The target was the HicB-like antitoxin of toxin-antitoxin system domain-containing protein from Dehalococcoides mccartyi.

Target sequence: METISKNLDYYMGLPYTVVIEPDEDNDGGTYYVARALELTGCIGDGDTPEEALESLAIHKRMWIESQLADGASIPEPQQKFNDYTKLIA

Starting nanobody, numbered sequentially along the chain like the target: QVQLVESGGGLVRPGGSLRLSCAASGSSISFYAVGWYRQAPGKQRELVARIGLMDQTKYADSVKGRFTISRDNAKNAVYLQMNSLKPEDTAVYYCNAKELIEGFNSYWGQGTQVTVSS

A model of the two together, with the target as the first chain:
Amino acid sequence: METISKNLDYYMGLPYTVVIEPDEDNDGGTYYVARALELTGCIGDGDTPEEALESLAIHKRMWIESQLADGASIPEPQQKFNDYTKLIA
Amino acid sequence: QVQLVESGGGLVRPGGSLRLSCAASGSSISFYAVGWYRQAPGKQRELVARIGLMDQTKYADSVKGRFTISRDNAKNAVYLQMNSLKPEDTAVYYCNAKELIEGFNSYWGQGTQVTVSS
């Protein structure tokens, strides 16, 4: 049994909390944002929910790669984070 | 918040080309989904092209194959290359940046006129 480091594949496999939010625009129809709630600023976007989720997956990979390269800590979905400070303001 | 200034519009003959620029200031354009819209007199504003946060692109059917949207984060700008222009492309073209991280705020430029005429 070897010690396994937490690499990109480890984080990509974690069950992060994802929400999809529509943006209803008078001029442009509906646009979608998918958010990984535990990963601040990690979002995807698209003209359908499916496209937003695909965009999120791309962004999440890049986000995690950047954090790993910087030696920064990466949150894990161990509990629901209630970090909605911009919703309170 | 971001400010947007469009440029590159003008008068061109059918079959010609124009390159529109949307220069951003006050914030990095890389944090926005950016779209080009157009409005002809008496018509509703319509989406022409969009480039998303991961550079994914979408085009109106009427411009596919003729127009190309691109983003240059180093120059803090988004471009619309318009080839094979037709009289039907005549409109005021607007750049829109949609902020998605902290809500759904939309920012518009003041527009640039494109006229395609013989």

All structures and binding outcomes described here were predicted by computation, and none was measured.

Gly52Asn + Ile101Tyr increased predicted affinity over the starting nanobody. In CDR2, Gly52 had only grazed target Tyr31 and Asp45, whereas asparagine packed against Asp45 and hydrogen-bonded to its backbone. Binder Gln56 meanwhile lost its hydrogen bonds to that aspartate. In CDR3, Tyr101 kept isoleucine's backbone hydrogen bond to target Arg35 and its packing on Ile43, and the larger ring also reached Gly41. Either mutation could have supplied the gain, and this design became the parent.

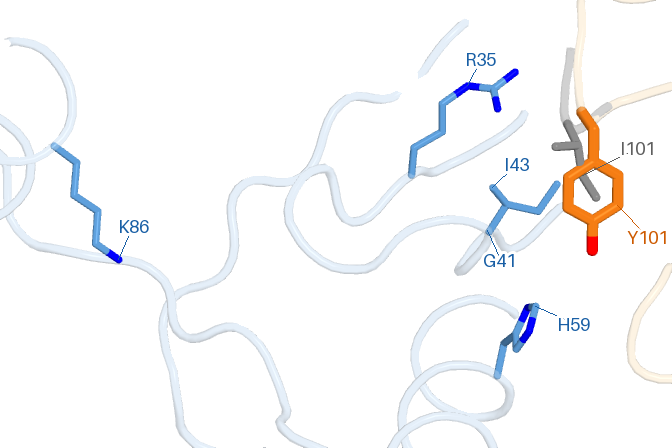
Ile101Tyr near target Arg35, Gly41 and Ile43, with the old side chain in gray, the new one in orange and target residues in blue. Throughout, dashed lines are the polar contacts of just the one model drawn; the discussion ignores those that don't recur across predictions.

Leu100Met + Tyr101Leu was predicted to be very harmful. The parent's Leu100 lay against target Tyr31, Val33 and Asp45, with Tyr101 covering Gly41 and Ile43. The variant could not be placed reliably on the target. Both replacements were hydrophobic, suggesting that this surface required a particular shape as well as nonpolar character.

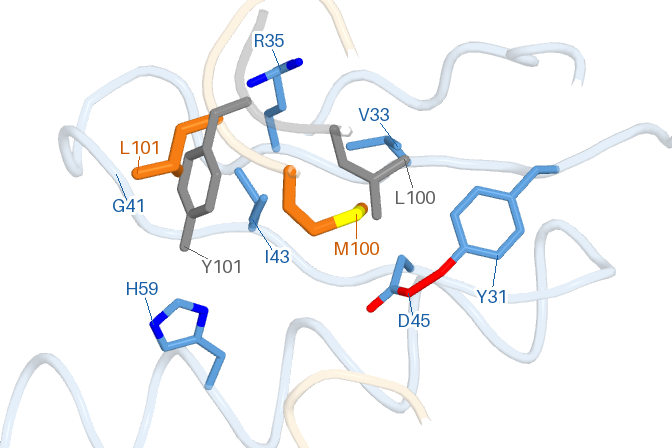
Leu100Met + Tyr101Leu near target Tyr31, Val33, Gly41 and Ile43.

With Asn96His + Glu99Asp + Glu102Gly, predicted affinity rose. None of these CDR3 positions touched the target consistently before or after. Elsewhere, binder Tyr101 gained a hydrogen bond to the backbone of target Gly41, and binder Phe104 left target Pro22. Removing a negative charge near an acidic target, or letting the loop settle differently, may have helped, but the contacts did not establish a cause. All three mutations were carried forward.

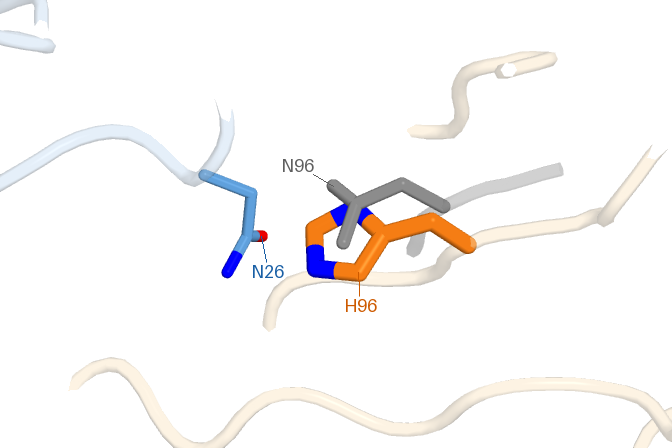
Asn96His beside target Asn26.

Asn52Gly + Met54Phe + His96Asn sharply decreased predicted affinity, so the parent was retained. In CDR2, Met54 had fitted against Ser55, Ile58 and His59 on a target helix, while phenylalanine met His59 and Met62 instead. A rigid ring may have followed that surface less well than a flexible chain. Gly52 gave up asparagine's contacts with target Asp45, although binder Gln56 recovered its own. Position 96 made no lasting contact in either form.

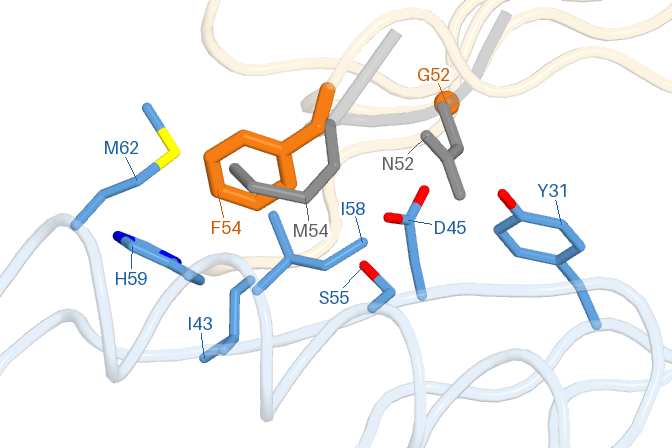
Met54Phe + Asn52Gly near target Asp45, Ser55, Ile58, His59 and Met62.

Leu100Phe + Tyr101Asp + Phe104Gln was also predicted to be strongly harmful. Phe100 preserved leucine's packing and added target Ile43, but Asp101 abandoned Gly41 and Ile43. Gln104 only brushed the area around target Asp23 and Val33 where phenylalanine had rested. The lost aromatic packing, together with an added negative charge, plausibly outweighed anything gained at position 100.

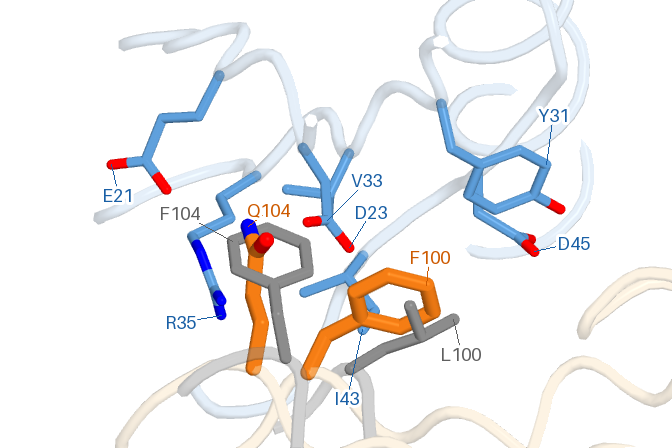
Leu100Phe + Phe104Gln near target Asp23, Tyr31, Val33 and Ile43.

Predicted affinity fell steeply with Leu53Thr + Phe104Gly + Ser106Arg, and no dependable model of the complex emerged. In the parent, Leu53 of CDR2 packed on target Ile43 and Asp45 and made a backbone hydrogen bond to Asp45. Phe104 covered target Asp23 and Val33, while Ser106 had no regular partner. Shrinking both hydrophobic side chains probably removed support from both loops at once.

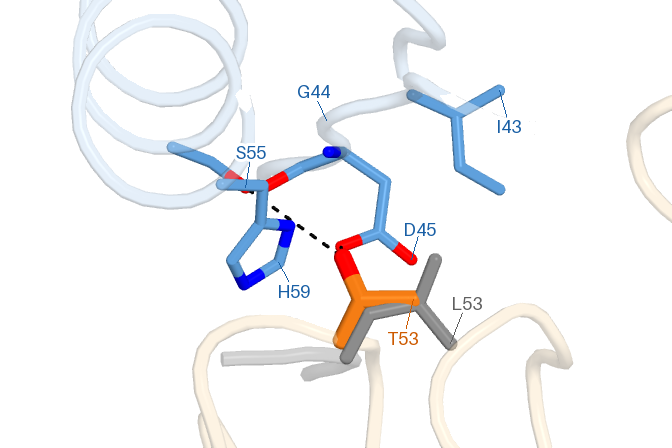
Leu53Thr near target Ile43, Asp45 and His59.

Gln56Lys + Leu100Arg + Phe104Ser caused a large decrease in predicted affinity. Lys56, replacing a loosely engaged glutamine, formed salt bridges with target Asp47 and Glu51, and Arg100 did so with Asp25 and Asp45. Ser104 traded packing for a hydrogen bond to target Asp23. However, the nanobody shifted: its Ala33 and Arg50 came off target Tyr31, and Arg50 lost its salt bridge to Asp47. The new charge pairs apparently could not compensate for the disturbed fit.

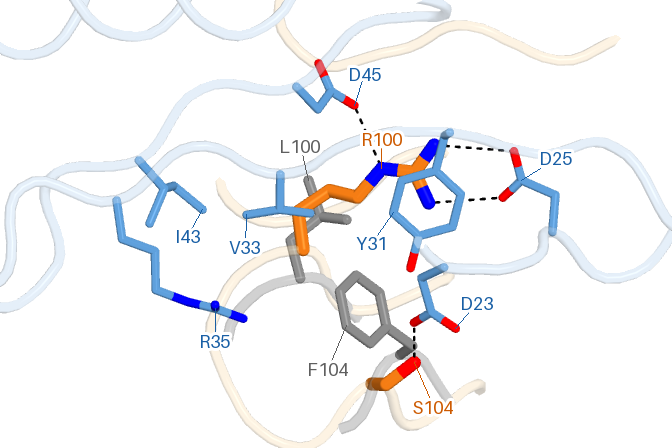
Leu100Arg + Phe104Ser near target Asp23, Asp25, Tyr31 and Asp45.

Asn52Gly + Phe104Leu + Ser106Asn was predicted to be helpful. Asn106 hydrogen-bonded to Asn26 in a target loop, which the shorter serine had not engaged. Leu104 stayed on target Asp23 but released Val33, and binder Leu100 lost contact with target Tyr31. As Gly52 returned, binder Gln56 again took over hydrogen bonding to target Asp45. The new link to Asn26 offered a reasonable explanation, though its effect was not isolated. This design became the parent.

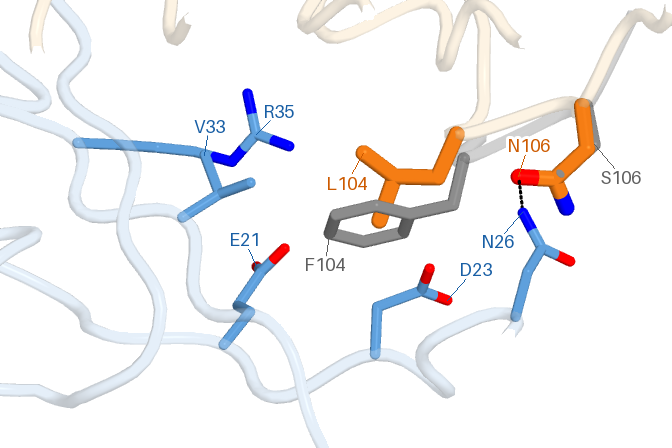
Phe104Leu + Ser106Asn near target Asp23, Asn26 and Val33.

His96Asn + Tyr101Ile + Asn106Ser greatly lowered predicted affinity. In the new parent, His96 and Asn106 both hydrogen-bonded to target Asn26, with framework residues Tyr37 and Trp108 packed against it. These reversions dissolved that whole cluster, suggesting that the CDR3 side chains helped hold the target loop against the framework. Ile101 still touched target Ile43 and made a backbone hydrogen bond to Arg35, but lost Gly41.

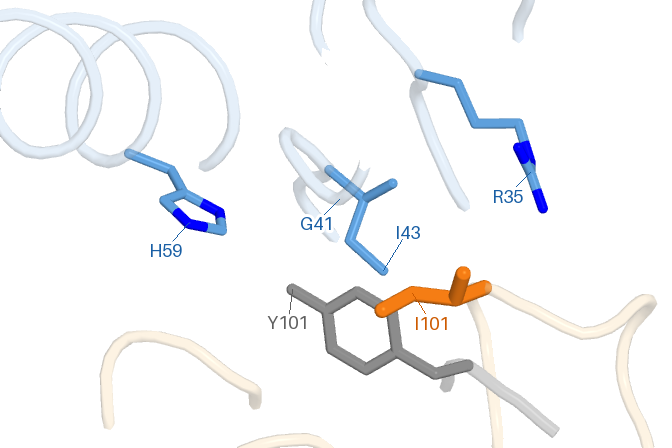
Tyr101Ile near target Arg35, Gly41 and Ile43.

Gly52Met + Met54Leu + Lys98Arg was predicted to do considerable harm and left the binding mode uncertain. The parent's Lys98, in CDR3, formed a salt bridge with target Asp23, hydrogen-bonded to the Glu24 backbone and packed on Tyr31. Arginine kept the charge but changed its geometry. Methionine at 52 may have crowded target Tyr31 and Asp45, and leucine at 54 may have fitted the helix less well.

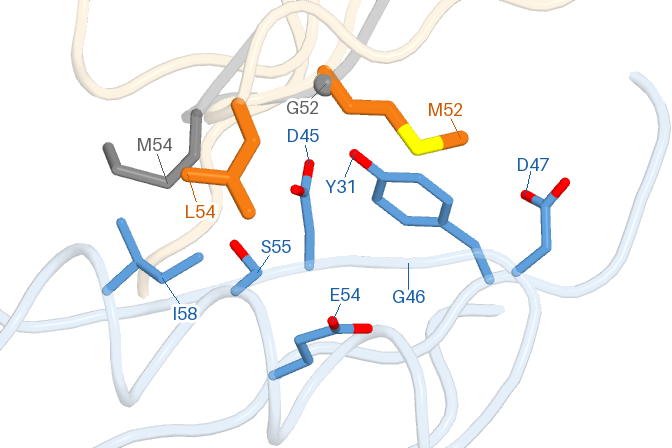
Met54Leu + Gly52Met near target Tyr31, Asp45, Ser55 and Ile58.

For Leu100Glu + Tyr101Leu, predicted affinity dropped markedly, again without a trustworthy structure. Leu100 had packed on target Asp45, so glutamate would have brought like charges together. Leucine at 101 lacked both the ring and the hydroxyl with which tyrosine could engage target Gly41.

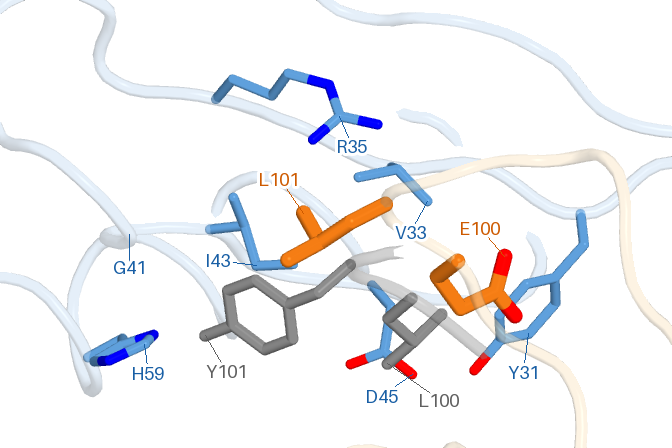
Leu100Glu + Tyr101Leu, laid onto the parent's pose, near target Gly41, Ile43 and Asp45.

Tyr101Ile + Asn106Ser was predicted to be highly harmful, and its position on the target was unresolved. These mutations removed the side chains that hydrogen-bonded to target Gly41 and Asn26. His96 was present this time, so keeping it was not enough to offset the pair.

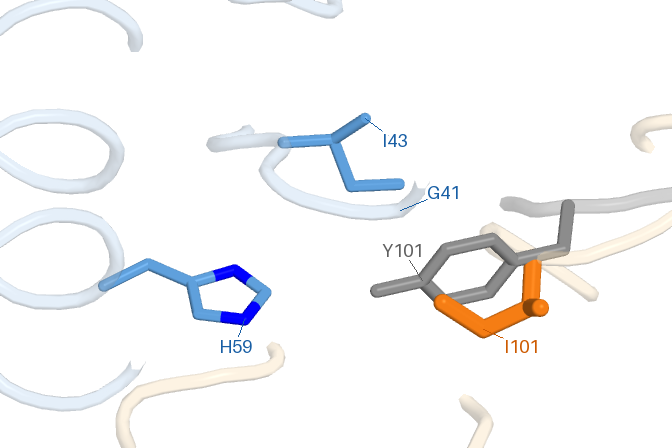
Tyr101Ile near target Gly41, Ile43 and His59.

Gly52Asn + Asn106Arg decreased predicted affinity substantially. Arg106 maintained a hydrogen bond to target Asn26, formed a salt bridge with Asp23 and bonded to the Glu24 backbone, a contact that binder Lys98 lost. Likewise, Asn52 engaged target Asp45 while binder Gln56 let go. The newcomers thus partly displaced existing interactions, although the contacts did not explain so large a decline.

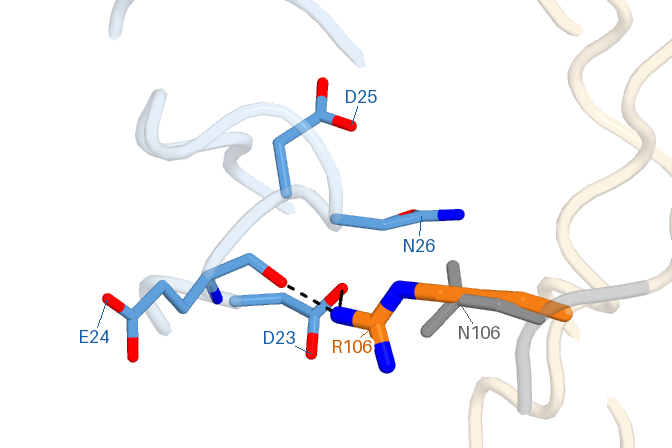
Asn106Arg beside target Asp23, Glu24, Asp25 and Asn26.

Leu53Met + Tyr101Ile + Asn106Ser brought another large fall in predicted affinity. Met53 kept leucine's contacts with target Ile43 and Asp45 and extended to His59. However, Ile101 lost target Gly41, the nanobody moved, and binder Tyr37, His96 and Ser106 were all detached from target Asn26. Because the same mutations at 101 and 106 had fared poorly without it, methionine itself could not be judged.

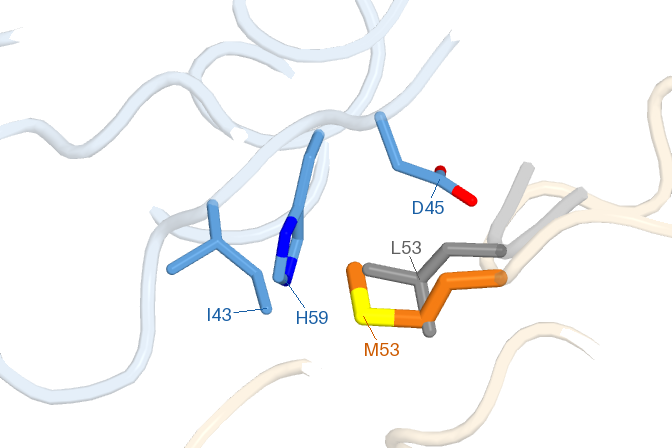
Leu53Met near target Ile43, Asp45 and His59.

Gln56Arg + Asn106Leu was predicted to be severely harmful, yielding no credible bound arrangement. Gln56 had hydrogen-bonded to target Asp45, including its backbone, and Asn106 to target Asn26. Leucine's side chain could make no hydrogen bond, and arginine, despite its complementary charge, may have been too long to substitute for glutamine.

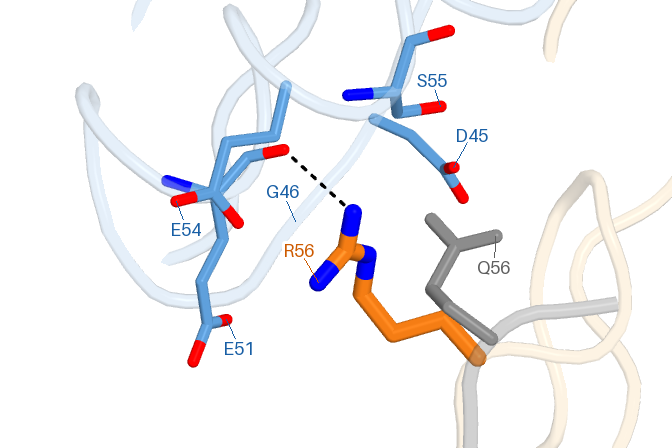
Gln56Arg near target Asp45, Glu51 and Glu54.

Ala33Pro + Gly52Lys + Leu53Tyr reduced predicted affinity drastically and could not be modelled on the target with confidence. Ala33, in CDR1, had rested on target Tyr31, while Gly52 and Leu53 lay by the strand carrying target Ile43 and Asp45. Proline may have distorted the backbone, and the bulkier lysine and tyrosine may have prevented close approach.

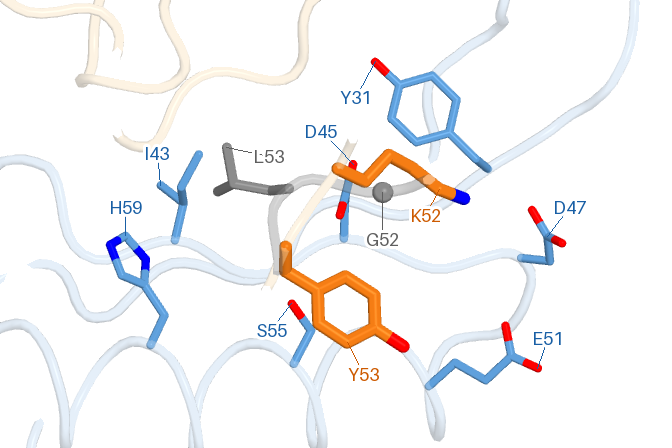
Leu53Tyr + Gly52Lys near target Tyr31, Ile43, Asp45 and His59.

The best design overall carried Asn96His + Glu99Asp + Ile101Tyr + Glu102Gly + Phe104Leu + Ser106Asn, all in CDR3. Its predicted affinity was far above that of the starting nanobody, and its interface was modelled with confidence.

Final sequence: QVQLVESGGGLVRPGGSLRLSCAASGSSISFYAVGWYRQAPGKQRELVARIGLMDQTKYADSVKGRFTISRDNAKNAVYLQMNSLKPEDTAVYYCHAKDLYGGLNNYWGQGTQVTVSS

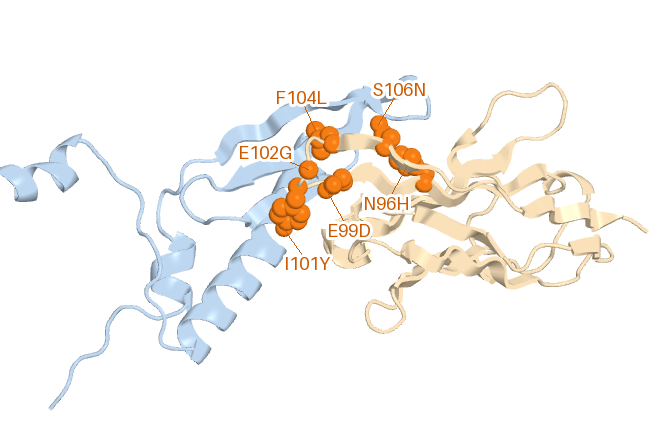
The final complex, with the target in pale blue, the binder in pale orange and side chains that differ from the start as orange spheres.

Since mutations were always tested in groups, preferences at single positions remained inferences. In CDR3, the predictions favored tyrosine at 101, covering target Gly41 and Ile43, and hydrophobic residues at 100 and 104, both leucine in the best design. They also favored His96 and Asn106 as polar partners for target Asn26, backed by framework Tyr37 and Trp108. In CDR2, the preferred arrangement had Leu53 on target Ile43, flexible Met54 against the helix, and Gln56 bonded to target Asp45, with glycine at 52 leaving room. Binder Ala33, Arg50 and Lys98 packed on target Tyr31, while Arg50, Lys58 and Lys98 paired with target aspartates.

The predictions disfavored designs with acidic residues at 100 or 101, aliphatic replacements for Tyr101, very small residues at 104, or long side chains at 52. Despite the acidic target surface, every design that introduced lysine or arginine had much lower predicted affinity. What the models favored was close packing and well-placed hydrogen bonds around the salt bridges already present.